Designing a minibinder against a Penicillium NACHT-NTPase N-terminal domain protein

An exposed aspartate stands out on the helical face studied here, with greasy isoleucines on one side and polar residues on the other. It belongs to the target, a NACHT-NTPase and P-loop NTPases N-terminal domain-containing protein from Penicillium. All binding outcomes below were computed from predicted structures, and nothing was measured.

Target sequence: MSFGFSIGDFLGIIKDIHHLRRVFNGAPAQFKFLNDEVRRLSIIIQDVETYIPNAAQKDKLEQIANECKELIQEIWTVIGKYREIGQSSSIKHAWKRLKLDPEDVRELRDRVCSLVESLTAINVRITQDQVQELVNYKNEEQHQKYLDWLSSESFTADRGKPIYQPGTGRWFIE

Starting binder, 79 residues: DKELLKLAKAIVELAQDAKKTKNPELLSKYQKVFLRAYRTLYYGSKNKKILKDLKDLKKATDDKDFEKALKVIEKMLKQ

Structure prediction before any mutation:
Amino acid sequence: MSFGFSIGDFLGIIKDIHHLRRVFNGAPAQFKFLNDEVRRLSIIIQDVETYIPNAAQKDKLEQIANECKELIQEIWTVIGKYREIGQSSSIKHAWKRLKLDPEDVRELRDRVCSLVESLTAINVRITQDQVQELVNYKNEEQHQKYLDWLSSESFTADRGKPIYQPGTGRWFIE
Amino acid sequence: DKELLKLAKAIVELAQDAKKTKNPELLSKYQKVFLRAYRTLYYGSKNKKILKDLKDLKKATDDKDFEKALKVIEKMLKQ
Repeated sequence: MSFGFSIGDFLGIIKDIHHLRRVFNGAPAQFKFLNDEVRRLSIIIQDVETYIPNAAQKDKLEQIANECKELIQEIWTVIGKYREIGQSSSIKHAWKRLKLDPEDVRELRDRVCSLVESLTAINVRITQDQVQELVNYKNEEQHQKYLDWLSSESFTADRGKPIYQPGTGRWFIE
Repeated sequence: DKELLKLAKAIVELAQDAKKTKNPELLSKYQKVFLRAYRTLYYGSKNKKILKDLKDLKKATDDKDFEKALKVIEKMLKQ
């Protein structure tokens, strides 16, 4: 089914973040905290990108994707403002004199942290769902092996092995 | 953090069972889910004091030493 949220939204955000991080590689230490948080965001968002959400999760993921896009644009605006300061000197030293307004930097960091927290909560739920699926899969496999045992003499003719006991969670002892 | 550690414990226990039953397909699936839990804890956690234990946990799980992995998780849950 077509949904308002698509995987392409996060793929575009991941590309924008990678581009930002390449720019930060030459940036002064003043950007270190922001670069570290953007790196955290990049890694967390890649796990969400591989997930097929339910309807309620889609609405929240769409909100987060829109906020990520806004945040990326604001970071570019701040970087662009300060890179112009170095244009009149040597281009290789443009980053040397970059000065960030402490309030702008703190606000950007807080917003990245908030996004990381939101995505972390979603990743916890995704992990819970995946664990439940794997538990259900294991139980179904155990049930099928019990049914196969009941209909086949080859289990006993082969080895005389202990049989799987339904409801015990034990498969065998050799 | 504690909830995700409990999930990681459950995943490692399932991986341990998959290793004992020589089911590499299930083991691979459990390791993928473990890696998601690991990345969420390592990159999403505000508690920097657990990062060394998380690295020890990942190494033990990569080595398929699930008894050691469970010991690391129990240590982390007590804190």

That aspartate, target D47, initially met R36 and R39 on binder helix 2, while binder helix 1 lay along target V124, T127, Q128 and V131. Each step edited the binder's best design so far and was compared with it.

Step 1. L7F and L14F placed aromatic rings on helix 1, where L7 had rested on target T127 and Q128 and L14 had grazed V135 and K138. Predicted affinity fell sharply. No reliable bound arrangement emerged, leaving no contacts to show which edit was responsible.

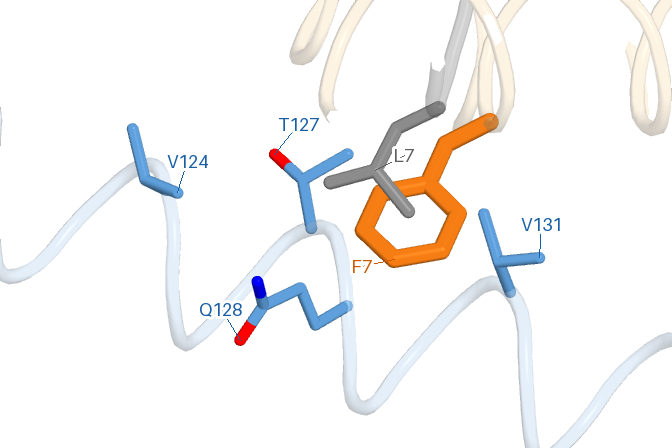
L7F, with the old side chain in gray, the new one in orange, and target V124, T127, Q128 and V131 in blue. The close-ups each come from a single predicted structure, whose polar contacts are dashed; the description keeps to bonds found in a majority of the models.

Step 2. K29E and R36Q changed helix 2. K29 had touched target L134, while R36 had lain against target D47, I126 and T127 and hydrogen-bonded to T50, Q130 and the D47 backbone. The pair was expected to hurt badly. The binder could not be placed with confidence, possibly because glutamine lacks arginine's reach and charge, though the charge reversal at 29 may have contributed.

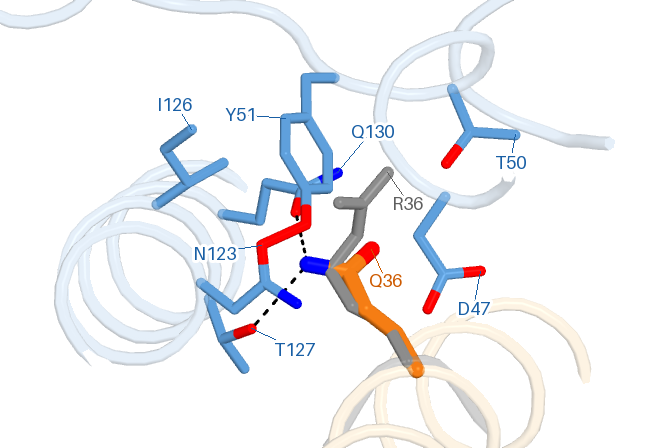
R36Q beside target D47, T50, I126, T127 and Q130.

Step 3. L7Q and L14Y replaced the leucine lying on target T127 and Q128 and the one skimming V135 and K138. Predicted affinity rose, and both edits were carried forward. Binder Q7 kept the packing and added a hydrogen bond to the target Q128 backbone, while Y14 settled against target L134 and K138. An amide plausibly suited the polar patch, and tyrosine reached surface that leucine had hardly used, but their contributions were not separated.

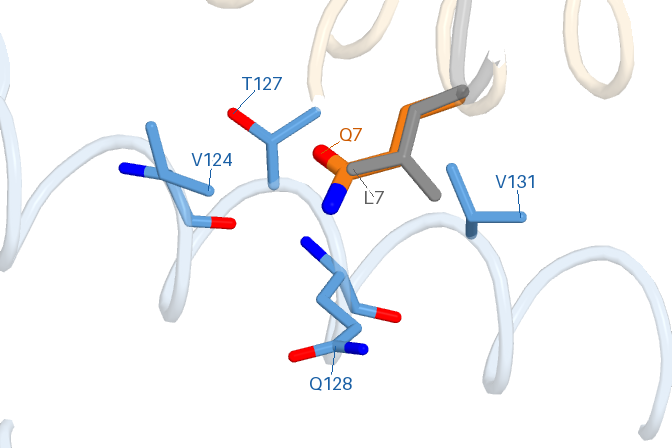
L7Q among target V124, T127, Q128 and V131.

Step 4. R39K and K46Y altered residues that formed salt bridges, from helix 2 to target D47 and from the following loop to target E117. Predicted affinity was lower. Binder K39 kept its bridge, while Y46 left target E117 for E37, R40 and C113. Farther away, binder Q7 lost its bond to target Q128 and Y14 slipped off target L134, so a disturbed helix 1 may have outweighed the new loop contacts.

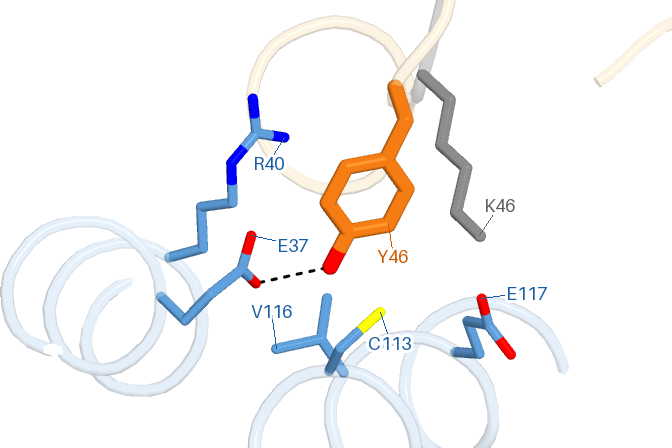
K46Y with target E37, R40, C113, V116 and E117.

Step 5. L4I changed a helix 1 leucine touching target V124 and T127, and R36F replaced the arginine bonded to target D47, T50 and Q130. This was predicted to be very harmful, and no dependable complex was modelled. Phenylalanine's side chain cannot donate those hydrogen bonds, a likely cause, although L4I was not tested alone.

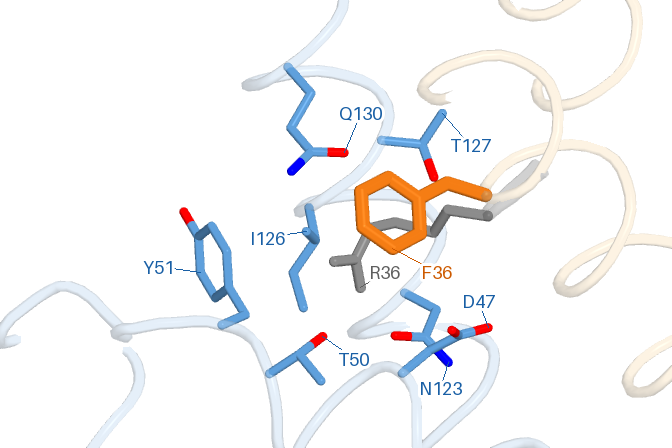
R36F laid onto the earlier design's pose, near target D47, T50 and Q130.

Step 6. L26Q, R36F and L41A all fell in helix 2. L26 had leaned on target Y137, K138 and E141, R36 had held the polar network around target D47, and L41 had no consistent partner. Predicted affinity decreased steeply, with the binder's placement uncertain. Sharing R36F with the previous step made that edit the main suspect, though shortening L41 could also have loosened the binder's fold.

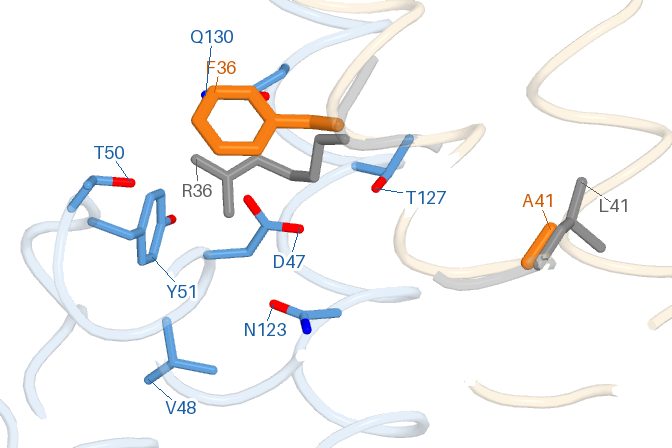
R36F and L41A laid onto the earlier design's pose, with target D47, T50, N123 and Q130.

Step 7. D17W on helix 1 came with S45T and K46Y in the loop. D17 had formed a salt bridge with target K138, S45 had brushed target R40, and K46 had paired with target E117. The combination was expected to help and became the best design so far. Binder W17 lay against target K138 and E141, and T45 made no lasting contact. Y46 hydrogen-bonded to target E37 and nestled among E37, R40, C113 and V116, while the binder's G44 backbone gained a bond to target T120. Rings covering the carbon stems of charged side chains may have offered more than exposed salt bridges, which compete with water. K46Y had also appeared in the losing step 4, so its companions evidently mattered.

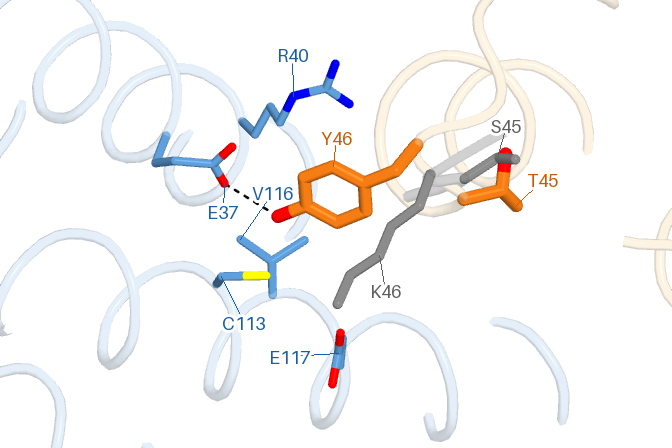
K46Y and S45T near target E37, R40, C113, V116 and E117.

Step 8. I11L and V33T edited the middle of the interface, where I11 had touched target V131 and L134, and V33 target Q130 and L134. The pair was predicted to be harmless but no improvement, and was not kept. Both positions lost target L134, while T33 gained a hydrogen bond to target Q130, perhaps an even trade.

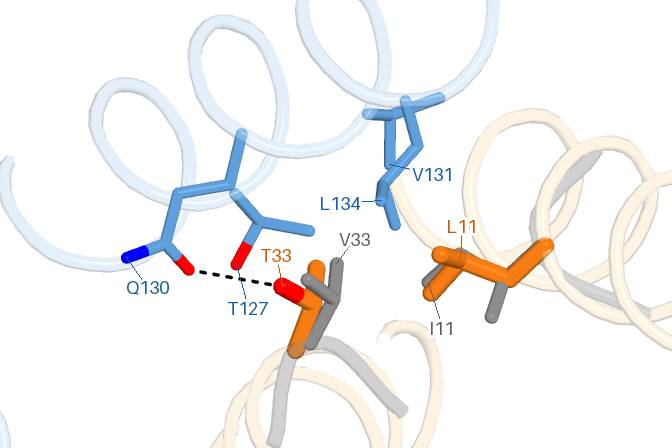
V33T and I11L facing target T127, Q130, V131 and L134.

Step 9. L4F enlarged the residue on target V124, and G44N added a side chain at the end of helix 2, where the glycine backbone had bonded to target T120. Predicted affinity was far lower. F4 still met target V124, but N44 only skimmed target V116 and T120, and binder Y46 lost packing against target E37 and C113. A side chain at 44 may have prevented a close approach, although F4 could share the blame.

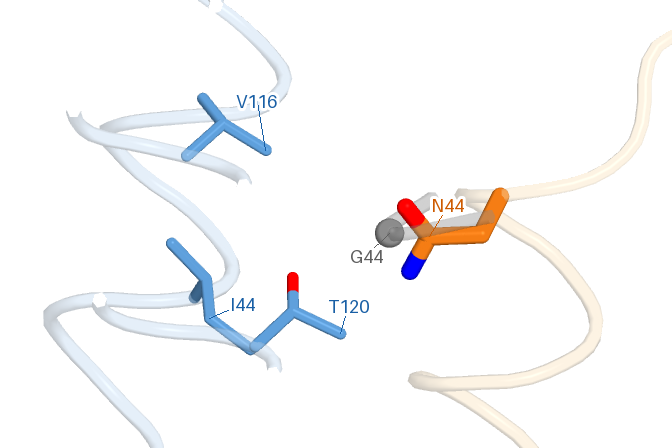
G44N next to target I44, V116 and T120.

Step 10. L26D and R36E put acids on helix 2. L26 had rested on target E141, and R36 had hydrogen-bonded to target N123, Q130 and the D47 backbone. Predicted affinity decreased. D26 bonded to target Y137 and E36 to target Q130, but they sat close to target E141 and D47 respectively. Repulsion between like charges probably cost more than those bonds returned.

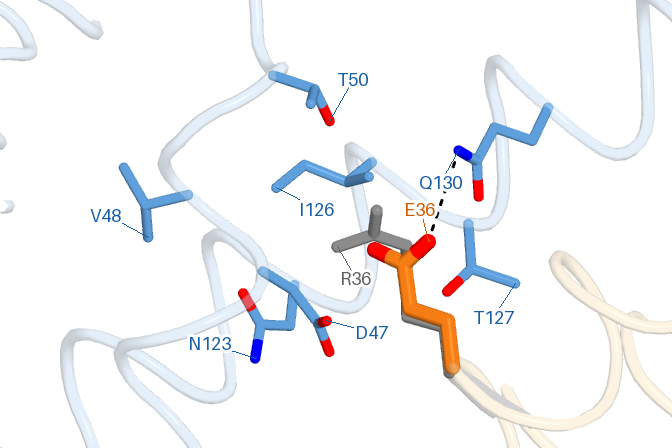
R36E amid target D47, N123, I126, T127 and Q130.

Step 11. Y14E, L26F and G44L replaced the ring on target L134 and K138, the leucine on E141, and the glycine bonded to T120. Together they were expected to hurt greatly. No trustworthy binding geometry remained to inspect, so lost ring packing at 14 and crowding at 44 were only plausible explanations.

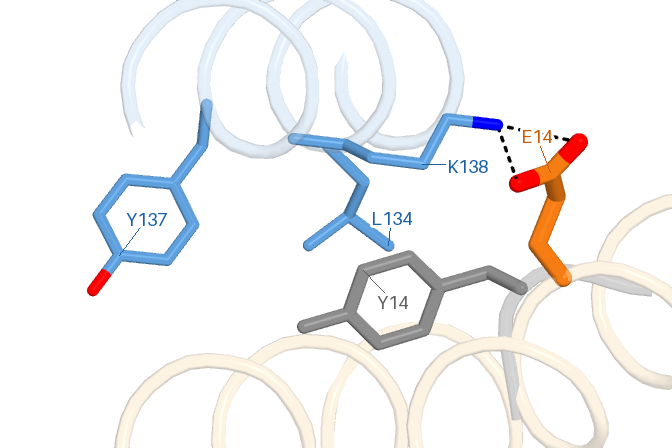
Y14E alongside target L134, Y137 and K138.

Step 12. Y43L and Y46W exchanged neighboring tyrosines. Y43 on helix 2 had covered target I43 and I44, with its backbone bonded to R40, and Y46 had filled the patch around target E37. Predicted affinity fell. L43 preserved the old contacts, whereas W46 touched only target R40, and binder G44 lost its bond to target T120. That suggested the trouble lay with tryptophan, which is bulkier than tyrosine and lacks its hydroxyl.

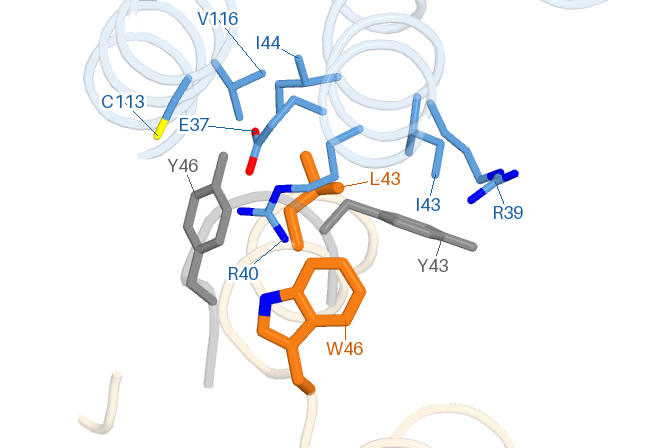
Y43L and Y46W with target E37, R40, I43, I44, C113 and V116.

Step 13. Y14K and Y43E introduced charges where rings had lain on target L134 and K138 and on target I43 and I44. The result was a much lower predicted affinity. The binder shifted, with K14 moving to target Y137 and E43 remaining on the isoleucines, close to target D47. An acid on a greasy patch beside another acid was a likely liability, as was removing the ring at 14.

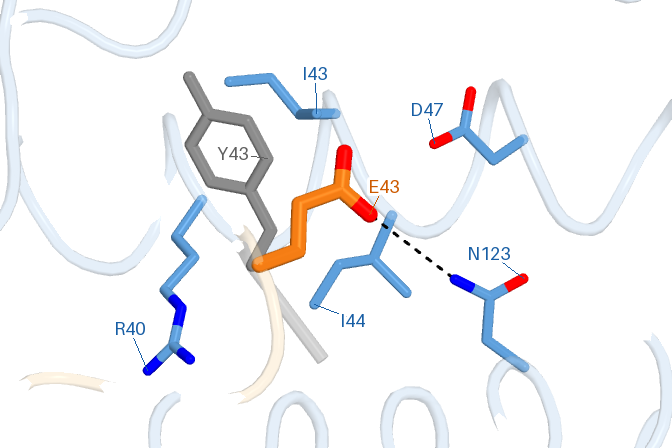
Y43E near target R40, I43, I44 and D47, with the old binder laid onto the new pose.

Step 14. A10K, Y43R and G44A changed a helix 1 alanine that scarcely reached target V131, the tyrosine over target I43 and I44, and the glycine at target T120. These edits were predicted to be strongly harmful. K10 met target V131 and R43 retained the isoleucine contacts, but A44 lacked the backbone bond, and binder R36 lost its hydrogen bonds to target D47 and N123. Helix 2 may have been unseated, though no single edit could be blamed.

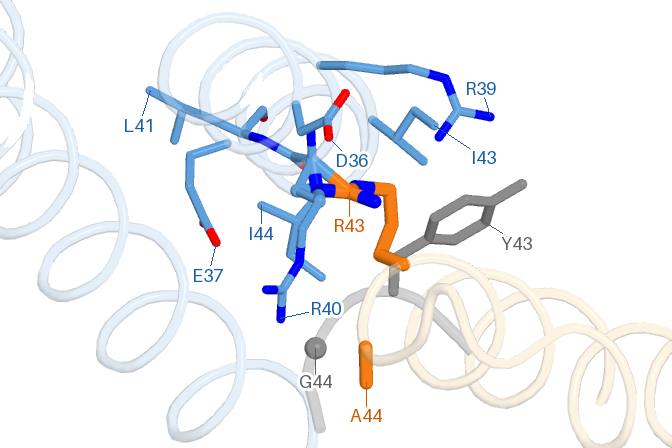
Y43R and G44A beside target E37, R40, I43 and I44.

Step 15. I11V shortened the residue on target V131 and L134, while R36W replaced the arginine linking target D47, N123 and Q130. Predicted affinity fell a long way. V11 lost target V131. W36 spread across target D47, T50, Y51, I126 and Q130 and bonded to T50, yet this broad contact apparently could not make up for the missing arginine network and the thinner packing at 11.

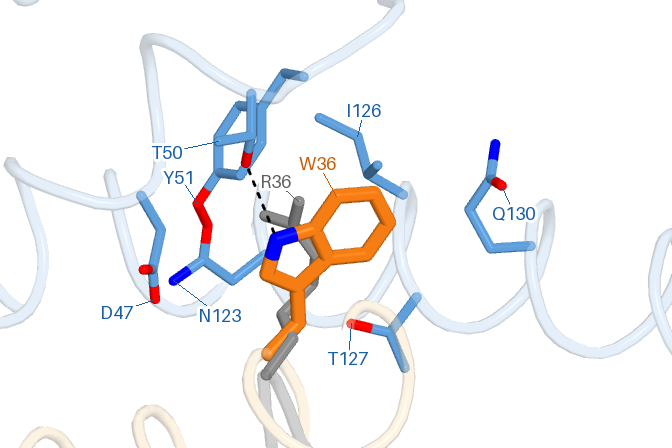
R36W among target D47, T50, Y51, I126 and Q130.

Step 16. L4I, Y14H and R36F altered the leucine on target V124, the tyrosine on L134 and K138, and the arginine at D47. Predicted affinity decreased drastically, and no convincing complex formed in the model. Every variant replacing binder R36 had fared worse, which implicated the arginine's loss, although other edits always accompanied it.

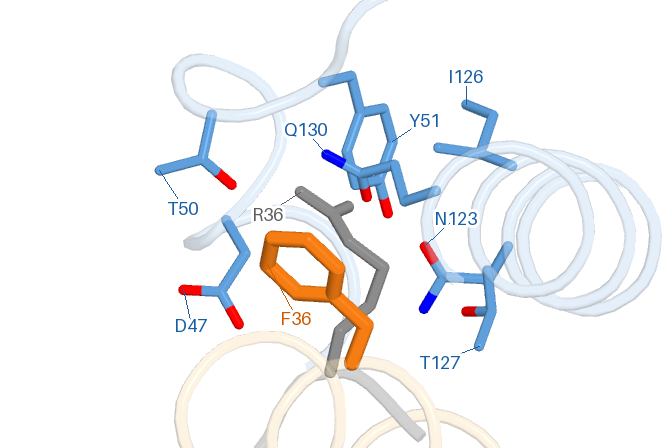
R36F with target D47, T50, N123, T127 and Q130.

Step 17. Q7Y, Y14L and V33L came together. Q7 had bonded to the target V124 backbone and touched T127 and Q128, Y14 had covered target L134 and K138, and V33 had met target Q130 and L134. The set was expected to hurt severely. Y7 lay on target Q128 and V131 without the hydrogen bond, while binder L14, L33 and I11 all lost target L134. Binder W17 and L26 also left target E141, suggesting a widely loosened fit.

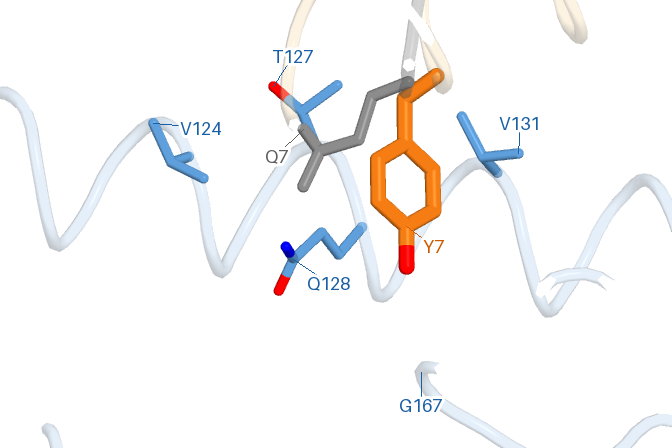
Q7Y near target V124, T127, Q128 and V131.

Step 18. W17N, R39K and A69G replaced the ring on target K138 and E141, the arginine paired with target D47, and a helix 4 alanine without steady target contact. Predicted affinity was much lower. N17 hardly reached target K138, though K39 kept the salt bridge. Binder Y14 slid from target L134 toward V131 and V135, as it had in step 4, which also included R39K. Lost tryptophan packing, this rearrangement and a helix-weakening glycine could each have contributed.

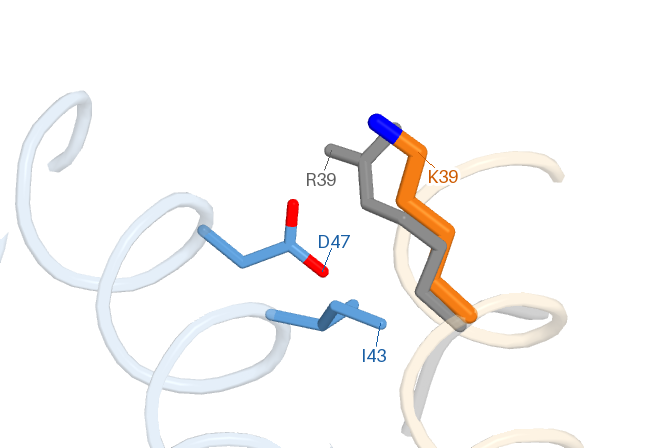
R39K beside target I43 and D47.

The best design overall came from step 7 and carried L7Q, L14Y, D17W, S45T and K46Y. Its predicted affinity was far higher than the starting binder's, and its interface was modelled with confidence.

Final binder: DKELLKQAKAIVEYAQWAKKTKNPELLSKYQKVFLRAYRTLYYGTYNKKILKDLKDLKKATDDKDFEKALKVIEKMLKQ

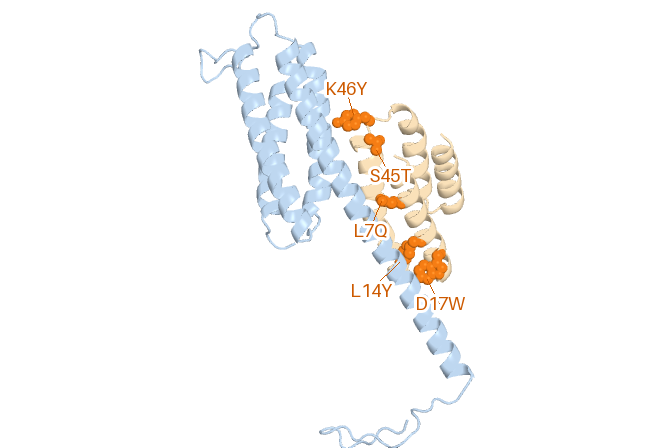
The whole final complex, with the target in pale blue, the binder in pale orange, and side chains that differ from the start as orange spheres.

The predictions favored a binder with arginines at its center: R36 hydrogen-bonding to target N123, Q130 and the D47 backbone, and R39 pairing with the D47 charge. Nearby, they favored glutamine at binder position 7 against target T127 and Q128, and aliphatic side chains at 4, 11 and 33 over target V124, V131 and L134, with leucine at 11 and threonine at 33 tolerated together. Toward the ends they favored aromatic rings: binder Y14 and W17 along target L134, K138 and E141, Y43 over target I43 and I44, and Y46 reaching target E37. Glycine at 44 appeared to let the binder backbone approach target T120.

Because edits always came in groups, these preferences are inferences. The models disfavored variants that replaced either central arginine, added a side chain at 44, removed the rings at 14 or 17, enlarged Y46 to tryptophan, or put acids beside target D47 and E141.